The starting design was a helical minibinder of 93 residues, and it could not be placed with any certainty on its target, prefoldin subunit 6 from Blastomyces.

Target sequence: MASQNKSLSDDINDELKAKLEEQQQLQQKALELEEFIESLEAQIPELKLLSSSARKSRGLRDIGETMTPEQEIRKYQAELQAINEKIVALQHATVLLSQGN

Starting binder sequence: SREKFRRKARRLIKRLAKKAASENDARIITNLGDALEEIIKDEKELKKIVKALEKVLKALEKGEFDPSPLKSLSSESYQIIALILLRILEARQ

This is the structural model for those sequences.
């Protein structure tokens, strides 16, 4: 039992480390994506005030030229939601793996 | 009898294996269940395992993840079941 228990404990700790690392990476990615979305949202009023020609000459609408800025924001919001769901799952795994130590 | 509770534990582990995302994960869960049976020392621990698994499965069927029933188990039993449940959590992503 002692040798089997040590092997199981090593497996638990390996999984915990992997889950914590993935969680940290996803949390950083979510922060960066949130900031990017806020940047896009800030550009919407400016883009609406400019003619198509004025927007092209300033480069302001390169993001979303083939897709509206609102459509592009919705795409990134869906990506953020998927990341947040993965983070919740990792939090559950971390709690599970931590209770046996 | 001890055999009655061993059969219940096997059925509960099979139910967990059916929730796996892949046949490989189902095989891992089954192997962990076999390891769990090998470490059970007495009928008292076996009863605790059966009751805890029933509660965890009941919560899972409601979409809830609640490992609190496992706290009463031996460290070895908890660790094996934790590895089983990790595969179930990954399947639900």
């Amino acid at each position: 039992m002692a040798s089997q228990n040590k092997s199981l404990s090593d497996d638990i700790n390996d999984e915990l480390k992997a889950k914590l690392e993935e969680q940290q990476q996803l949390q950083q990615k979510a922060l960066e994506l949130e900031e990017f979305i806020e940047s896009l949202e800030a550009q919407i009023p400016e883009l609406k005030l400019l003619s198509s020609s004025a927007r092209k000459s300033r480069g302001l609408r390169d993001i979303g030229e083939t897709m509206t800025p609102e459509q592009e924001i919705r795409k990134y919001q869906a990506e953020l939601q998927a990341i947040n769901e993965k983070i919740v799952a990792l939090q559950h795994a971390t709690v599970l793996l931590s209770q046996g130590n | 009898s001890r055999e009655k509770f061993r059969r219940k534990a096997r059925r509960l582990i099979k139910r967990l294996a059916k929730k796996a995302a892949s046949e490989n994960d189902a095989r891992i869960i089954t192997n962990l269940g076999d390891a769990l049976e090998e470490i059970i020392k007495d009928e008292k621990e076996l009863k605790k395992i059966v009751k805890a698994l029933e509660k965890v499965l009941k919560a899972l069927e409601k979409g809830e993840f609640d490992p609190s029933p496992l706290k009463s188990l031996s460290s070895e039993s908890y660790q094996i079941i934790a590895l089983i449940l990790l595969r179930i959590l990954e399947a639900r992503q």

All structures and binding outcomes described here were computed, and none was measured. Each step applied one or more binder mutations to the parent sequence, the best design up to that point, and was judged against it.

## Step 1: Q79R

Q79, in the binder's fifth helix, had no assignable partners when it was changed to arginine. The predicted effect was negative, and the starting sequence was retained. The variant also lacked a reliable placement, so no contacts could explain the result.

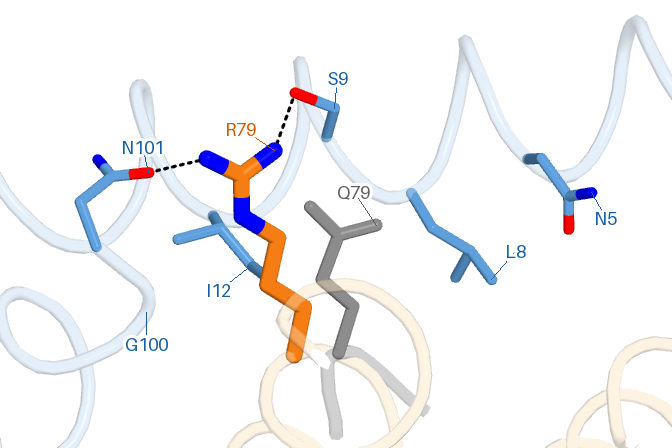
Q79R, with the old side chain in gray, the new one in orange, and target residues including N5, S9 and I12 in blue. Only one of the repeated predictions is pictured each time, with dashes for its possible hydrogen bonds; the text goes by what most predictions agree on, which may be fewer bonds.

## Step 2: Q79K

The same glutamine was next replaced by lysine. This variant was superior by the score and became the parent sequence. The binder now had a defined position, with K79 hydrogen bonding to target N5 and S9 and lying against L8, S9 and I12. Since arginine had not helped, charge alone was an unlikely explanation. Lysine's slender chain and compact amino group probably suited this mixed nonpolar and polar patch.

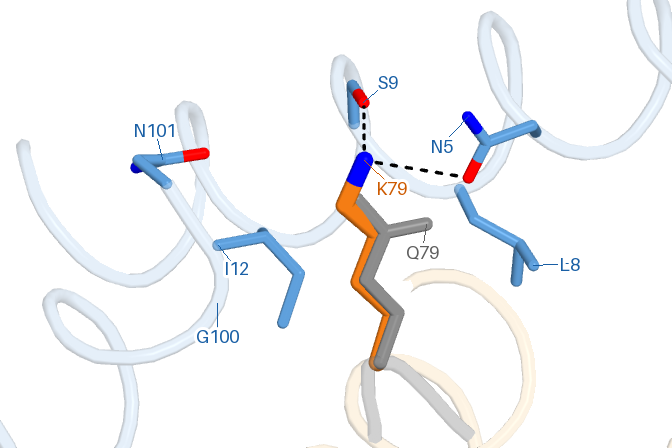
Q79K beside target N5, L8, S9 and I12.

## Step 3: I39L/K79N/R87Y

Before these mutations, binder I39 touched target M1, K79 was hydrogen bonded to target N5 and S9, and R87 had no consistent partner. The combination was computed to be unfavorable and was dropped. The binder's placement became uncertain, perhaps because asparagine was too short to stand in for lysine, although no mutation was isolated.

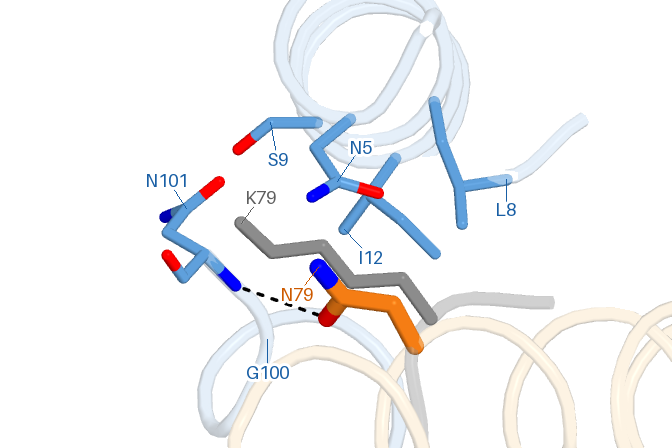
K79N with target N5, L8, S9 and I12.

## Step 4: E76T

Binder E76, which rested against target N5 from the fifth helix, became threonine. The mutation was predicted to be neutral and was not kept. T76 formed a hydrogen bond to N5, and binder I39 reached target Q4. One polar residue apparently served about as well as the other.

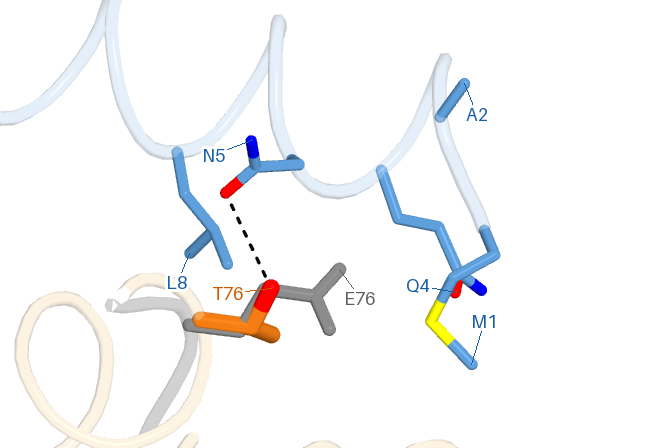
E76T near target Q4, N5 and L8.

## Step 5: A82F

Phenylalanine replaced binder A82, a fifth-helix residue whose methyl group lay against target L96. The mutation was predicted to be strongly deleterious and was rejected. No dependable arrangement of the complex remained, suggesting that the helices approached too closely here to admit an aromatic ring.

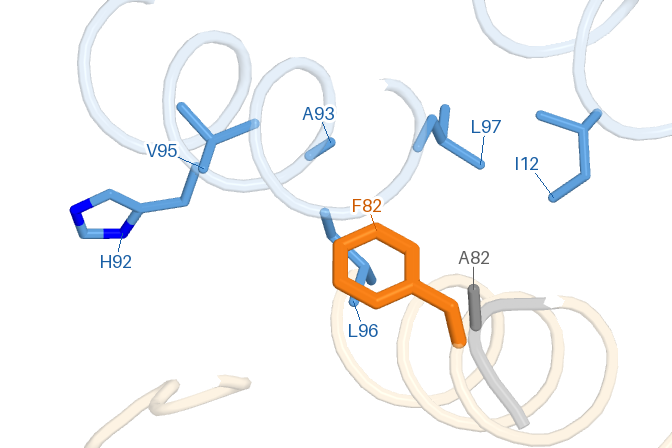
A82F laid onto the parent's pose, with target A93, L96 and L97.

## Step 6: L70I

In the binder's fourth helix, L70 only grazed target L96 and was exchanged for isoleucine. This was expected to help, and I70 entered the parent sequence. Its own contact stayed marginal, but binder P67 moved against L96 while binder F65 and L85 withdrew. The gain may have come from this local repacking.

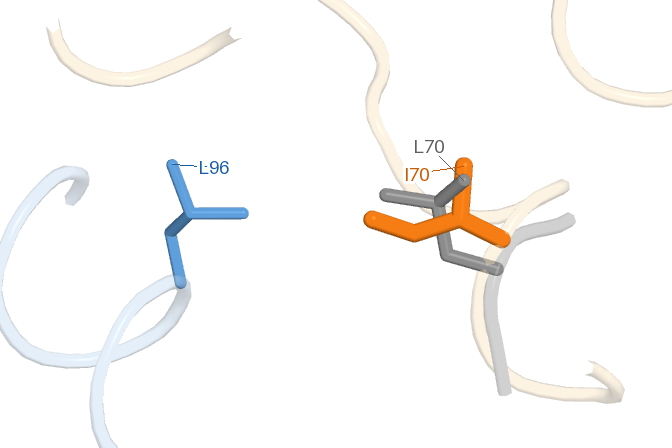
L70I next to target L96.

## Step 7: E23S/K79E/L83A

Of the binder residues mutated here, E23 had no lasting partner, K79 bonded to target N5 and S9, and both K79 and L83 leaned on target I12. The variant was far inferior by the score and was discarded. It could no longer be positioned reliably. Reversing the charge at 79 and shortening L83 could each have undermined the patch around I12, but their effects were not separable.

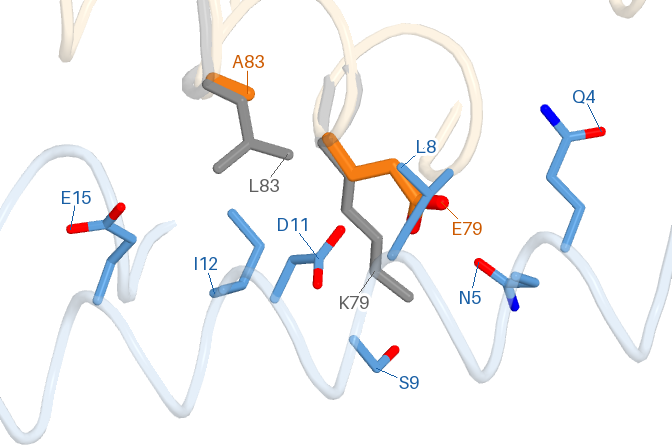
K79E and L83A laid onto the parent's pose, with target N5, S9, I12 and E15.

## Step 8: K71S

K71, a binder residue in the fourth helix that brushed target Q99, was shortened to serine. The predicted effect was negligible, so lysine stayed. Serine made the same glancing contact, as might be expected at the rim of an interface.

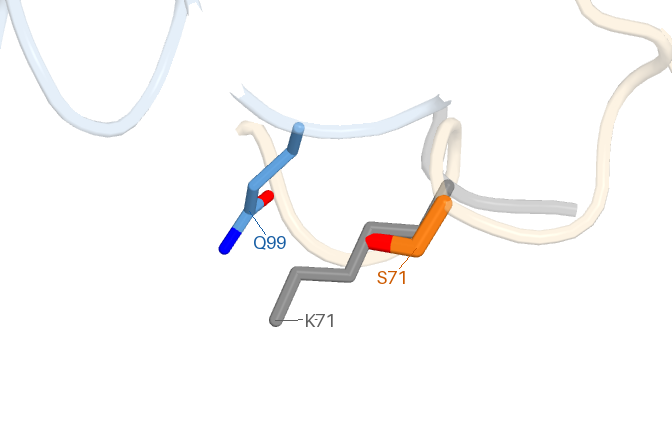
K71S beside target Q99.

## Step 9: E90R

Binder E90, late in the fifth helix, formed a salt bridge with target K19 while lying near the like charge of target E15. Its replacement by arginine was expected to hurt and was not adopted. R90 found no stable partner, even in E15. The attraction to K19 seems to have outweighed any repulsion that glutamate incurred.

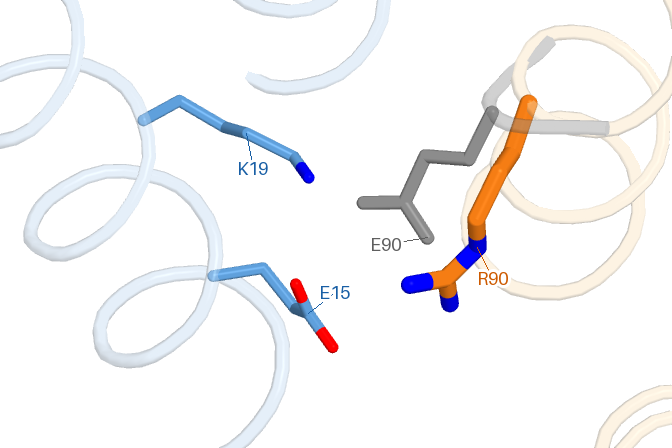
E90R with target E15 and K19.

## Step 10: L86A

Binder L86, which reached from the fifth helix to target E15, K19 and L97, was cut back to alanine. The mutation was computed to be favorable and was carried forward. A86 kept only the L97 contact. Elsewhere, binder E76 met target L8, binder Q93 met target K86, and binder E90 approached the like-charged target E22. Removing a bulky nonpolar group from beside charged residues plausibly let the helix settle more comfortably.

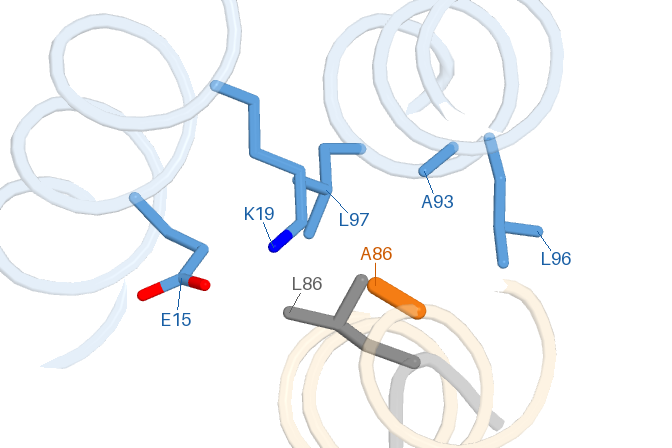
L86A among target E15, K19, A93 and L97.

## Step 11: R87K

By now binder R87, in the fifth helix, formed a salt bridge with target E15. Lysine at this position was inferior by the score, and arginine remained. K87 preserved the bridge but sat near the positive charge of target K19, and binder Q93 lost contact with target A89. That repulsion may explain why conserving the charge was insufficient.

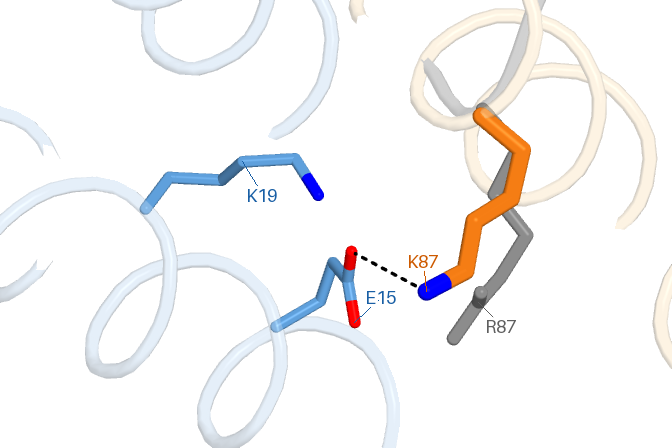
R87K near target E15 and K19.

## Step 12: F65L/R87E/Q93M

These mutations altered binder F65, a loop residue skimming target L96; R87, the partner of target E15; and the terminal Q93, which touched target E85, K86 and A89. The predicted effect was strongly negative, and none was kept. The complex lost its defined geometry. Placing glutamate opposite E15 was a likely cause, though the other mutations may have contributed.

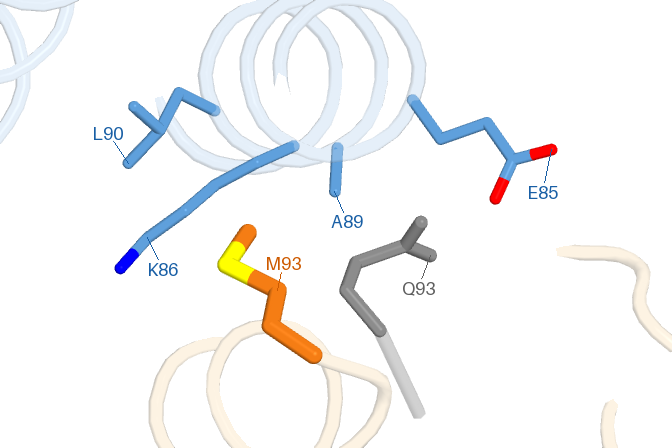
Q93M with target E85, K86, A89 and L90.

## Step 13: L89V

Valine was substituted for binder L89, which lay against target H92 and A93 near the end of the fifth helix. The mutation was predicted to be beneficial and joined the parent sequence. In this model V89 touched only A93, and binder Q93 left target A89. The contacts did not explain the gain, although a smaller side chain may have fitted more easily between the helices.

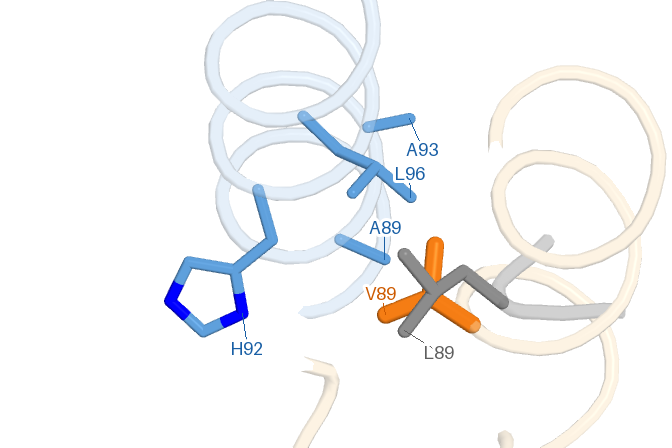
L89V beside target H92, A93 and L96.

## Step 14: K71Q/L85R/Q93K

Binder K71 and L85 had only faint contact with target Q99 and L96, respectively, while binder Q93 rested on target E85. Mutating them together was computed to be highly unfavorable, and the parent sequence stood. The variant had no trustworthy placement. A charged arginine beside the nonpolar L96 might have been responsible, but it was never tested alone.

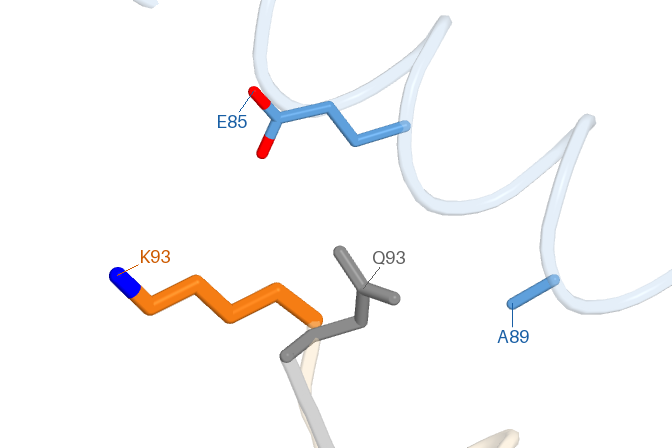
Q93K laid onto the parent's pose, with target E85 and A89.

## Step 15: E76N/Y78F/A82V

All three mutations fell in the binder's fifth helix. E76 touched target N5 and L8, Y78 hydrogen bonded to target Q99 and the backbone of L96, and A82 sat against that same leucine. The set was predicted to be deleterious and was abandoned. F78 still lay on target Q99 and G100 but made no hydrogen bonds, N76 kept only L8, and V82 touched target L96 and L97. Among other shifts, binder K79 and L83 lost packing against target S9 and E15, respectively. The missing tyrosine hydroxyl or added bulk at 82 could each have been costly.

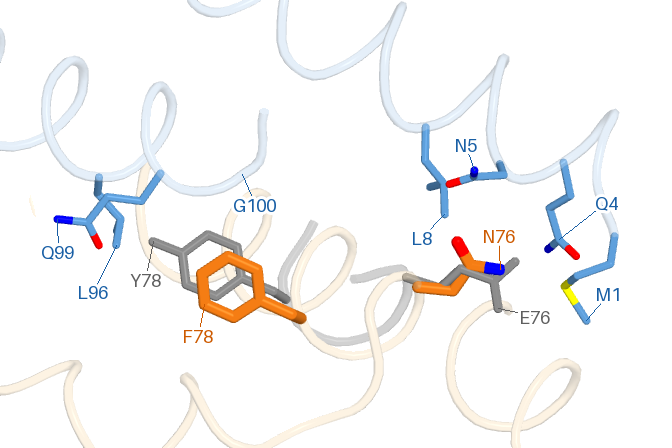
Y78F and E76N with target N5, L8, L96, Q99 and G100.

## Step 16: S75A

Binder S75, early in the fifth helix and just within reach of target N5, became alanine. This was expected to hurt, so serine was retained. A75 had no persistent partner, and binder E76 and K79 lost packing against target N5 and S9, respectively. The serine hydroxyl may have helped to position this end of the helix.

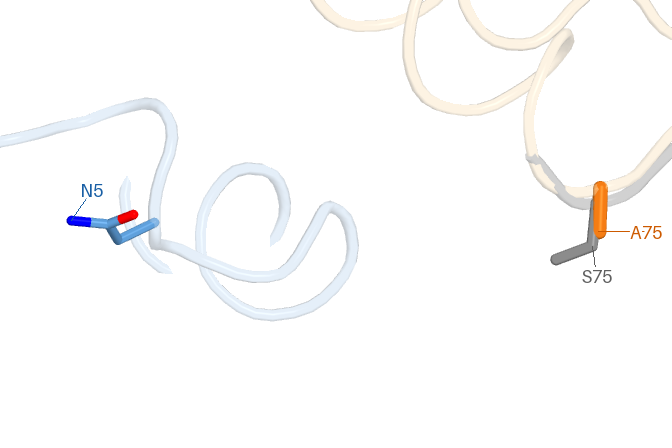
S75A near target N5.

## Step 17: E54K/I70L/I88V

This step returned binder I70, in light contact with target L96, to leucine. It also changed E54 in the third helix and I88 in the fifth, neither of which engaged the target. The predicted effect was positive, and all three mutations were carried forward. Their own contacts were unchanged, but binder F65 settled onto target H92, V95 and L96, while binder P67 left L96 and binder Q93 left target E85. The benefit was probably indirect and could not be assigned to any one mutation.

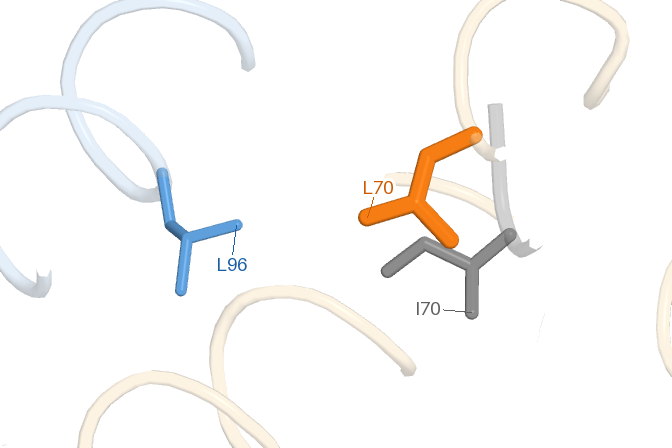
I70L beside target L96.

## Step 18: K8I

Isoleucine replaced K8, which lay in the binder's first helix with no regular target contact. The variant was about equal by the score and was not adopted. The new residue likewise stayed out of the interface, and added packing between binder R87 and target E15 brought no evident advantage.

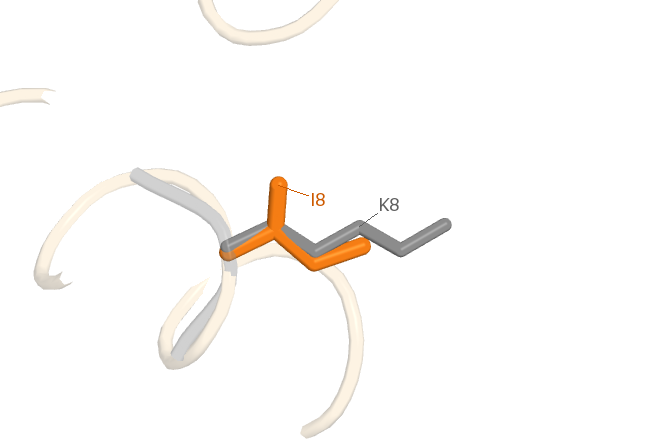
K8I, with no target residue close enough to be drawn.

## Step 19: N24E

N24, in the binder's second helix and also without a target partner, became glutamate. The mutation was computed to be neutral, leaving the parent sequence unchanged. E24 formed no lasting contact, and its charge was presumably too distant to matter.

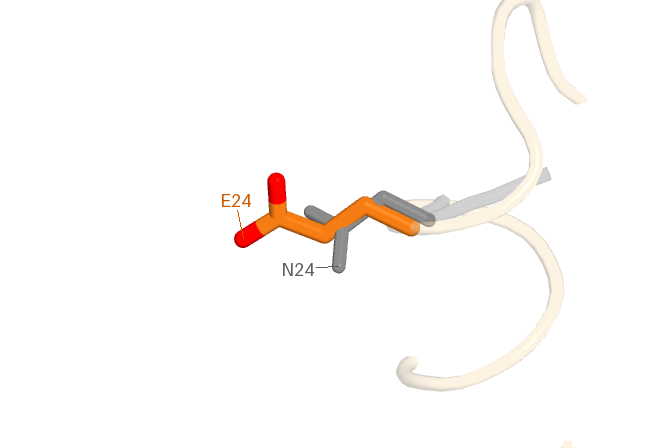
N24E, with no target residue within drawing range.

## The resulting design and the target's preferences

The best design overall came from step 17. It carried E54K/Q79K/L86A/I88V/L89V relative to the start, was far superior to it by the score, and had a confidently predicted interface.

Final binder sequence: SREKFRRKARRLIKRLAKKAASENDARIITNLGDALEEIIKDEKELKKIVKALKKVLKALEKGEFDPSPLKSLSSESYKIIALILARVVEARQ

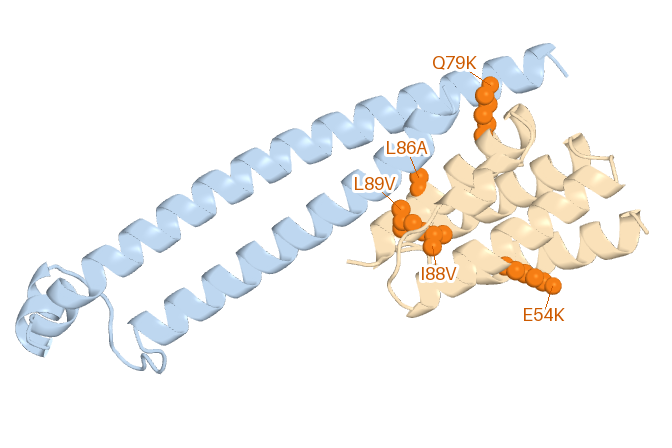
The final complex, with the target in pale blue, the binder in pale orange, and side chains that differ from the start as orange spheres.

The predictions favored an interface carried mainly by the binder's fifth helix. The clearest preference was for lysine at 79, bonding to target N5 and S9 and lying across L8 and I12. Nonpolar binder I80 and L83 extended this patch, serine was preferred to alanine at 75, and position 76 accepted glutamate or threonine. Aromatic residues flanked target L96: binder F65 also covered target H92 and V95, while binder Y78 hydrogen bonded to the L96 backbone and target Q99.

Facing target A93, L96 and L97, the models favored small nonpolar side chains, namely alanine at binder positions 82 and 86 and valine at 89. They also favored complementary charges, with binder R87 opposite target E15 and binder E90 opposite target K19. They argued against large side chains at 82 or 86, charge reversal at 90, and treating lysine and arginine as interchangeable at 79 or 87. Less certainly, because these changes appeared only in combinations, they disfavored acidic residues at 79 or 87, arginine at 85, and loss of the Y78 hydroxyl.